A lysine near the end of a helix marked this site on zebrafish NUDT18, an 8-oxo-dGDP phosphatase. The starting nanobody packed two CDR1 side chains against it and hydrogen-bonded to its backbone from CDR2.

Here is the target: MDSQSSILEENLEKILRGEGLEFDSVAEQVDPVTLRKNVCYIVGAVIFNSKEEVLMVQEAKRECYGRWYLPAGRMEECESILEALQREVREEAGIDCQPITLLLVQEQGPRWVRFIFLAEETGGSLKTTAEADDESLQAHWWDRKSPLPLRAHDILSLIDAGLKYRRNPWFPVTQPVDFPCHVVCQRLFLTFISSRADADDRLWLLMSNNNTSHHPRLPIVVSFRTYISKAVSKLIEDCMPSSYISVHIRGILGVQHNGRIPGKTDGICFNTLVLLENTEEGAEIGSPPSLETDCYRWQEVTNQGLKAKIIERIKDGSVLPFQSL

And the starting nanobody: QVQLQESGGGLVQAGGSLRLSCTTSGFTFRYYAMSWFRQAPGEEREFVGAISGSGGRTDYADSVKGRFTISRDNAKNTFYLQMNSLKTEDTAVYYCAKDIFGYSYGLTEEYFDYWGQGTQVTVSS

Predicted structure:
């Protein structure tokens, strides 16, 4: 067995399981991001009690005073994403919580990212009006039916997703893992599947063609000035003939962050599942698209167990949703 | 491009049965979960049921469990909704929808990128 192939296969398995990889493959001339200077990360929580009522907080800020929303707020320096979530819920609602899973990641370019979690109450007591402060006026369990003046209606779909996930999970538990990253980027699990009526599917992954590396690596795209998701489309447009190729960002396999060193480890790496499709009418069996650059190459996945896991994930599984606003 | 076309709607007596079809084109059908939604007049669209890409997983709204069955024929790029024991409250326009993220189990419309035009189902008492 080729030791380079074994290392690649181990790394692919880790990513499929939501584990992380050491992050060291971006160009050295990309400046690190800095939390609260050029990136802003928001955490928000969906928490239910035993009656399936959802935890809500009454806003204290002038522009939305007295309106209700999910517990949510900005991450602070030197926090993990999970620590920020627990702090915000405690400060705004008086409730201790344990994160269960990410439900959704939302973005408006590399500067703004919001992490929505399903979490469970583990302690504390609801903040009352006697405890009102600049963080919130009070907290309440909402039956999701009674009239409640909401700050915004965007949370209704998030509450519904949290309730459905709690009852019947439809993607694996996905939580941020503790790996440093200095930029906002995506590691691409970019797949092409060739299909024939009388044969098993063949699976291809896009790999970085790095002449100085001892083993192949998954591509990394850094987000500079555009939506994080658009960086994927840009890579495809730059390296492939595109007139009959559809790019589908299925979602996120994993999230890497640790935030330990402000200005050096404030970045986030999303491990993103991408599916390419050939939409040309009459196409029977395809090799992956031709590459118009030598920066990348197609690698067929010949390990049958690994191929089966990836294809099953695409056909019958799901991944954490990733939404550009 | 991507097209979804429902068919099989119509008028049916309460207690009766009806089968809807959704024929698809413009994408590799077997790699995507598909869902049925419905919308009664003056109501928001509601989830009816979903089926995974291979057909190995199905899920249904509580209001239709045991009465409705979703199936798919990947060779024909078509999936179906078999509706039995129909009730007047099943009257709605029924839509098929393509899932964006794989199997999203009937969340909100934002998880689906392509929709059919809809087919009317009317259940008379």
């Amino acid at each position: 067995m080729d030791s380079q192939s074994s290392i690649l296969e181990e790394n692919l398995e880790k990513i499929l399981r939501g584990e992380g990889l050491e992050f060291d493959s971006v160009a050295e001339q990309v400046d690190p991001v800095t939390l609260r200077k050029n990136v802003c990360y928001i955490v928000g929580a969906v928490i239910f009690n035993s009656k399936e009522e959802v935890l809500m907080v009454q806003e204290a800020k002038r522009e939305c005073y007295g309106r209700w929303y999910l517990p949510a707020g900005r991450m602070e320096e030197c926090e993990s994403i999970l620590e920020a979530l627990q702090r915000e819920v405690r400060e705004e609602a008086g409730i201790d919580c344990q994160p269960i899973t990410l439900l959704l990641v939302q973005e408006q370019g590399p500067r703004w990212v919001r992490f929505i979690f399903l979490a469970e109450e583990t302690g504390g007591s609801l903040k009352t009006t006697a405890e009102a402060d600049d963080e919130s006026l009070q907290a309440h369990w909402w039956d999701r039916k009674s009239p409640l003046p909401l700050r915004a209606h965007d949370i209704l779909s998030l509450i519904d997703a949290g309730l459905k996930y709690r009852r019947n999970p439809w993607f694996p538990v996905t939580q941020p893992v503790d790996f440093p990253c200095h930029v906002v980027c995506q590691r691409l699990f970019l797949t092409f599947i060739s299909s024939r009526a009388d044969a098993d599917d063949r699976l291809w992954l896009l790999m970085s063609n790095n002449n100085t590396s001892h083993h192949p690596r998954l591509p990394i795209v850094v987000s500079f000035r555009t939506y994080i998701s658009k960086a994927v489309s840009k890579l495809i447009e730059d390296c492939m003939p595109s007139s009959y190729i559809s790019v589908h960002i299925r979602g996120i396999l994993g999230v890497q962050h640790n935030g330990r060193i402000p200005g050096k480890t404030d970045g986030i790496c999303f491990n993103t599942l991408v599916l390419l499709e050939n939409t040309e009418e009459g196409a029977e069996i395809g090799s992956p698209p031709s590459l118009e650059t030598d920066c990348y190459r197609w690698q067929e996945v010949t390990n049958q167990g690994l191929k089966a896991k990836i294809i099953e994930r695409i056909k019958d599984g799901s991944v954490l949703p990733f939404q550009s606003l | 491009q991507v097209q979804l076309q429902e068919s099989g709607g119509g008028l049916v007596q309460a207690g009766g049965s009806l089968r809807l079809s959704c024929t698809t084109s413009g994408f590799t059908f077997r790699y995507y979960a598909m869902s049925w939604f419905r919308q009664a007049p003056g109501e928001e669209r509601e989830f009816v049921g979903a089926i995974s890409g291979s057909g190995g997983r199905t899920d249904y709204a509580d209001s239709v469990k045991g009465r409705f069955t979703i199936s798919r024929d990947n060779a024909k790029n078509t999936f179906y909704l078999q509706m039995n024991s129909l009730k007047t409250e099943d009257t709605a326009v029924y839509y098929c929808a393509k899932d964006i993220f794989g199997y999203s189990y009937g969340l909100t419309e934002e998880y689906f990128d392509y929709w059919g035009q809809g087919t009317q189902v009317t259940v008379s008492s």

Residues are numbered sequentially along each chain, not by an antibody scheme. Every structure and binding outcome here was computed, not measured. Each mutant was built on the best design so far, the parent sequence.

## Mutant 1

When the binder took on R30→S, G56→R and Y105→E, the predicted result was weaker binding. R56 formed salt bridges with target E312 and D316, and E105 with target K164. Serine at 30, however, gave up arginine's bonds to target S195 and D201. No single replacement could be blamed, and none was kept.

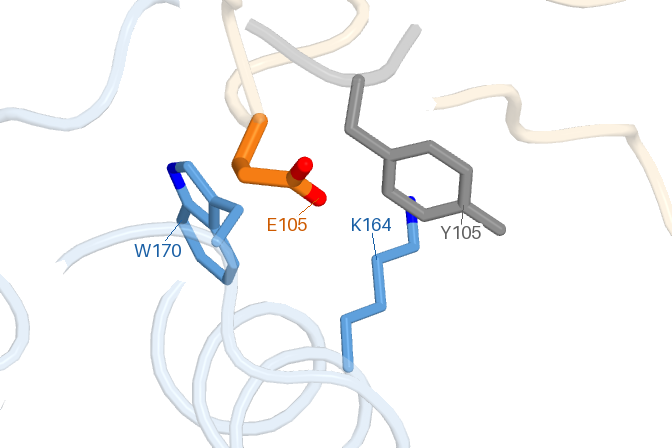
Y105→E beside target K164 and W170 (blue), with the old side chain gray, the new one orange and the old binder overlaid on the new pose. Here and below, any dashes link polar atoms that lie close in one sampled model; the text follows the consensus of the predictions, so the two can differ.

## Mutant 2

Swapping in S52→D and Y105→S left a weaker predicted binder, which was dropped. Position 52 had hydrogen-bonded to target D316 and now confronted it with another negative charge. S105 lay against target A161, where tyrosine had rested on K164. Repulsion, lost packing or both may have hurt.

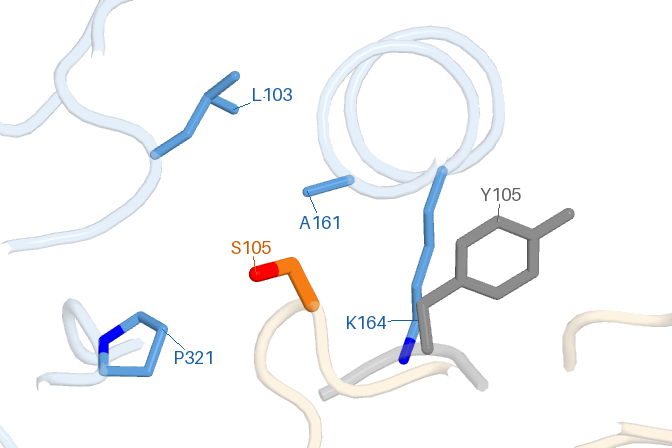
Y105→S near target A161, K164 and P321, with the old binder overlaid.

## Mutant 3

Modelled binding after R30→S and L107→F was about unchanged, so the parent sequence stayed. S30 lost the bonds to target S195 and D201 but touched K315 without arginine's like charge. F107 abandoned leucine's packing against target A161 and W170. A new salt bridge from binder D59 to target R167 perhaps compensated.

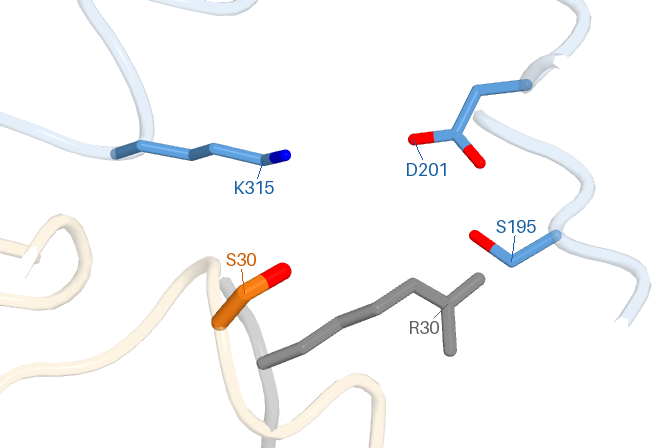
R30→S with target S195, D201 and K315.

## Mutant 4

The computed effect of T28→N and S104→Y was reduced binding, and both were discarded. Position 28 lost its backbone hydrogen bond to target E277. The tyrosine reached target L104 and P321, but the pose shifted and binder F101 left P321, suggesting that the added bulk displaced existing contacts.

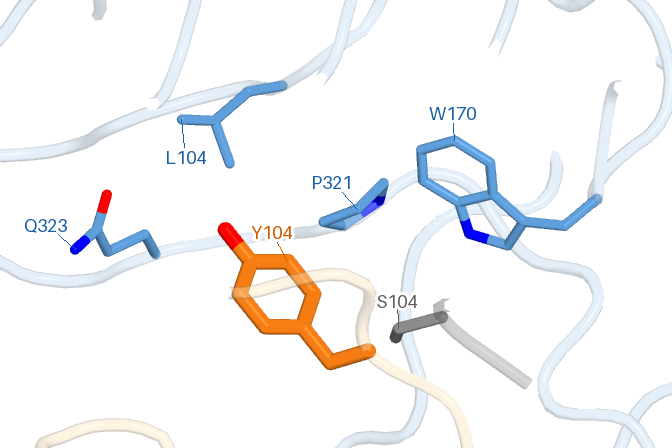
S104→Y among target L104, W170, P321 and Q323.

## Mutant 5

The takeaway for F27→R and R30→S: predicted binding improved, and this became the parent sequence. F27 had only grazed target E277, whereas R27 settled against S195. S30 gave up arginine's bonds but still touched target K315, plausibly with less repulsion. The credit belonged to the pair.

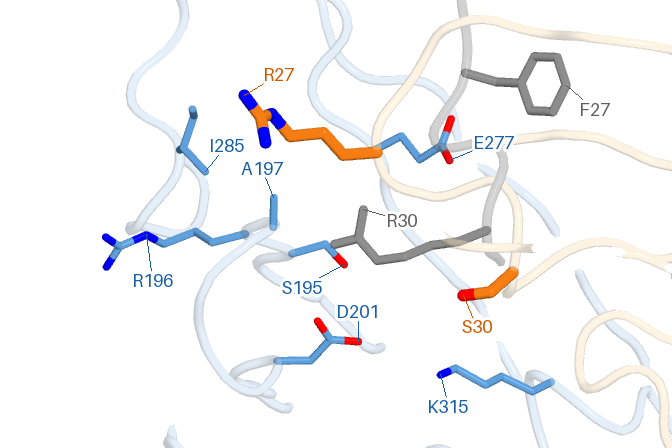
F27→R and R30→S near target S195, D201, E277 and K315.

## Mutant 6

With R27→F and G106→P, the modelled result was a loss of binding, so neither was kept. Position 27 let go of target S195, and proline made no lasting contact where glycine had brushed K164. Proline restricts the backbone and might have reshaped CDR3, but the effects were not separable.

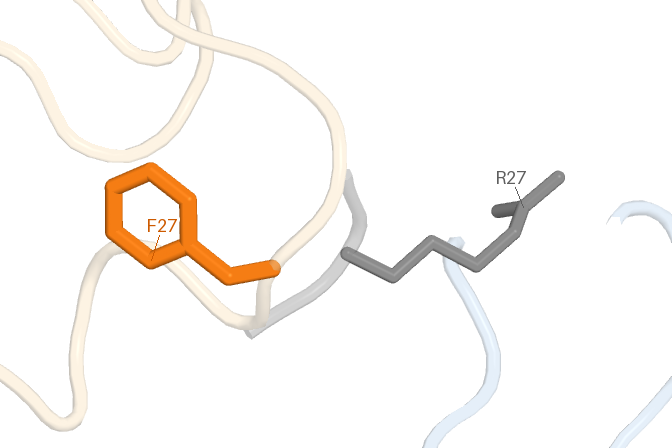
R27→F, with the old binder overlaid and no target residue close enough to draw.

## Mutant 7

Introducing D59→Y alone made a weaker binder in the prediction. Aspartate's salt bridge with target R167 gave way to ring packing against K164, and binder T58 lost its backbone bond to target N168. The charge pair seemed worth more than the packing, and D59 stayed.

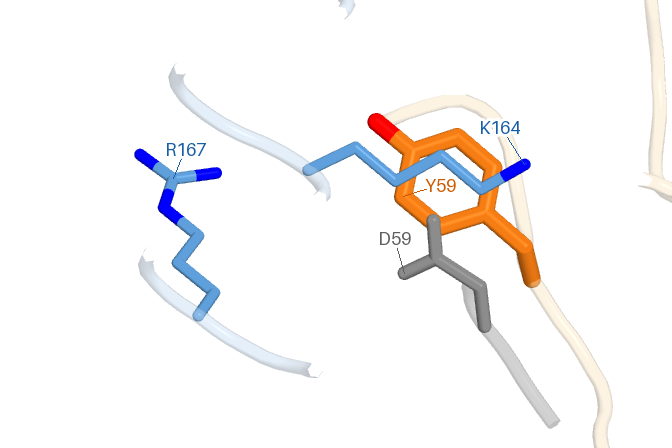
D59→Y with target K164 and R167.

## Mutant 8

After K98→R, computed binding was improved, giving a new parent sequence. Lysine at this CDR3 position had no stable target contact, while arginine formed a salt bridge with target E277. Its longer reach and broad charged tip probably allowed this, although binder T28 and Y32 lost their hydrogen bonds to that glutamate.

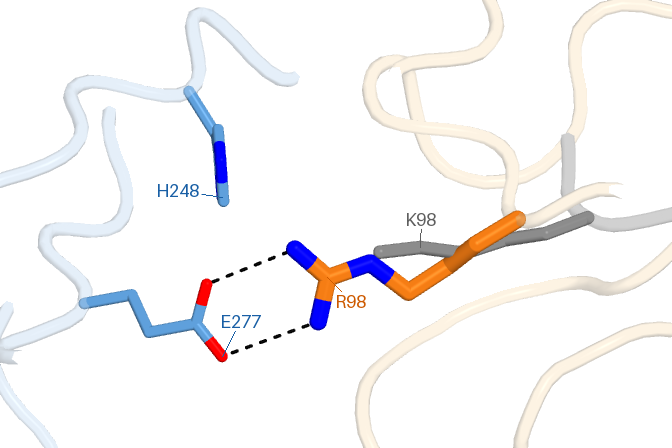
K98→R with target H248 and E277.

## Mutant 9

The effect of R27→F alone was predicted binding comparable to that of the parent sequence, which was retained. Packing against target S195 and A197 disappeared, but binder Y32 regained its hydrogen bond to target E277. Arginine at 27 appeared dispensable in this background.

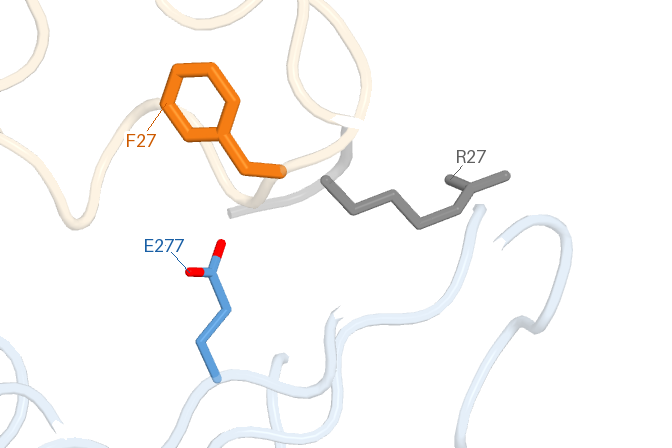
R27→F near target E277, with the old binder overlaid.

## Mutant 10

The verdict on Y105→E: modelled binding deteriorated, and tyrosine stayed. Glutamate made a salt bridge with target K164 but sacrificed packing against K164 and W170, plus a backbone bond to K164. A ring covering lysine's hydrocarbon stem apparently served better than an acid meeting its charge.

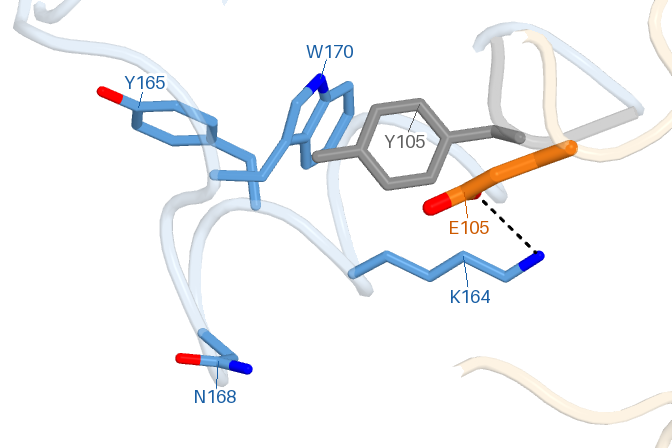
Y105→E among target K164, Y165, N168 and W170.

## Mutant 11

When the binder took on R27→F, D59→Y and R98→K, the result was a large predicted loss of binding, and all were dropped. The salt bridges to target R167 and E277 vanished, as did packing against S195 and A197, and the pose moved. The earlier single replacements pointed to positions 59 and 98 as the likelier causes.

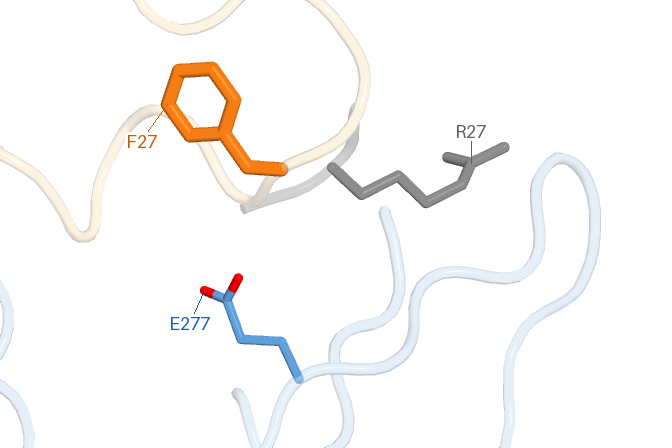
R27→F beside target E277, with the old binder superimposed.

## Mutant 12

Swapping in A33→S left a roughly equal predicted binder, and alanine was retained. Neither side chain at this CDR1 position held a steady contact with the target, so the added hydroxyl presumably had little to offer.

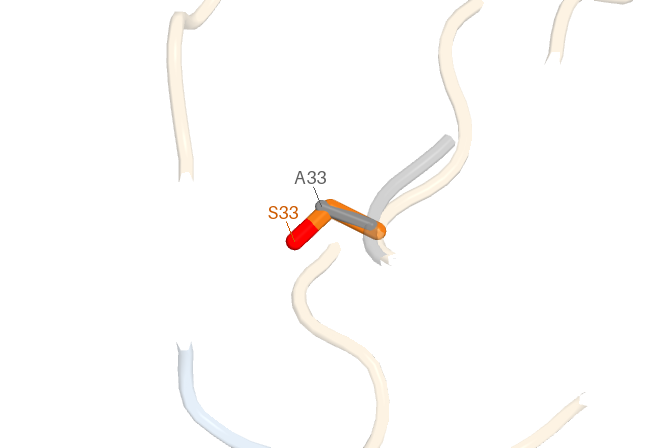
A33→S, with no target residue near enough to show.

## Mutant 13

Binding after G56→R and G106→P was predicted to improve, and both entered the parent sequence. Where glycine had made no lasting contact, R56 bridged to target E312 and D316. Position 106 stayed off the target, so any help from proline was presumably indirect. The salt bridges offered the simpler explanation, but each replacement had also appeared in a weaker mutant, and neither was tried alone.

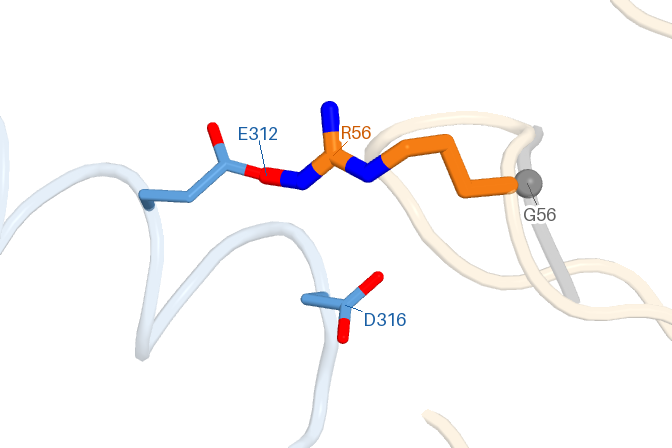
G56→R with target E312 and D316.

## Mutant 14

The computed effect of K65→E on binding was negligible, and it was not carried forward. This framework replacement removed a like charge near target R167, but glutamate found no stable partner. Meanwhile binder R56 lost its bridge to target D316, perhaps offsetting the relief.

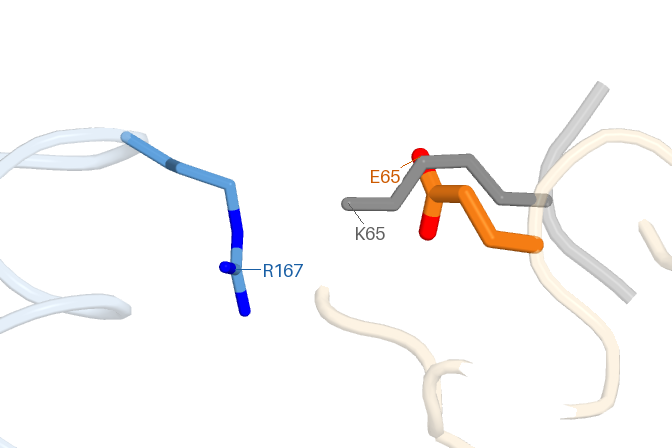
K65→E near target R167.

## Mutant 15

The takeaway for R27→F and F101→W: predicted binding held steady, and the parent sequence stood. Tryptophan nestled against target I249, which phenylalanine had merely skimmed, while position 27 released target S195 and I285. The changes may have cancelled, or each may have mattered little.

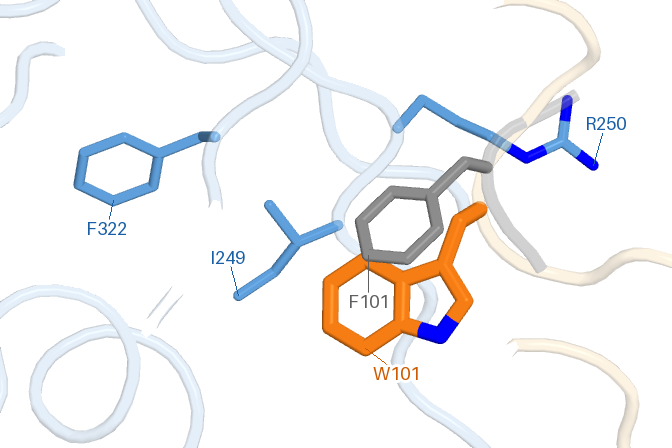
F101→W among target I249, R250 and F322.

## What the predictions favored

The best design was mutant 13, predicted to bind far better than the start. It carried F27→R, R30→S, G56→R, K98→R and G106→P.

Its sequence: QVQLQESGGGLVQAGGSLRLSCTTSGRTFSYYAMSWFRQAPGEEREFVGAISGSGRRTDYADSVKGRFTISRDNAKNTFYLQMNSLKTEDTAVYYCARDIFGYSYPLTEEYFDYWGQGTQVTVSS

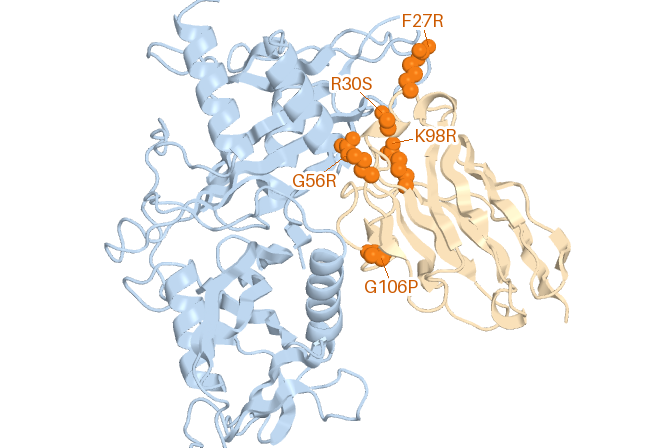
The final complex, with the target pale blue, the binder pale orange and side chains that differ from the start as orange spheres.

The clearest preferences came from single replacements: arginine at binder position 98 for target E277, aspartate at 59 for target R167, and tyrosine at 105 against target K164. With support only from combinations, the predictions also favored arginine at 56 facing target E312 and D316, and a small neutral serine at 30 beside target K315. R27 and P106 had no demonstrated benefit alone.

Binder Y31, lying among target I193, I311 and I314, and binder G53 and S54, bonded to the backbone of target K315, also carried the interface, though they were never varied.

The predictions argued against trading the ring at 105 for an acid, or giving up the salt bridges at 59 and 98. Less certainly, they disfavored an acid at 52 beside target D316 and extra bulk at binder position 104.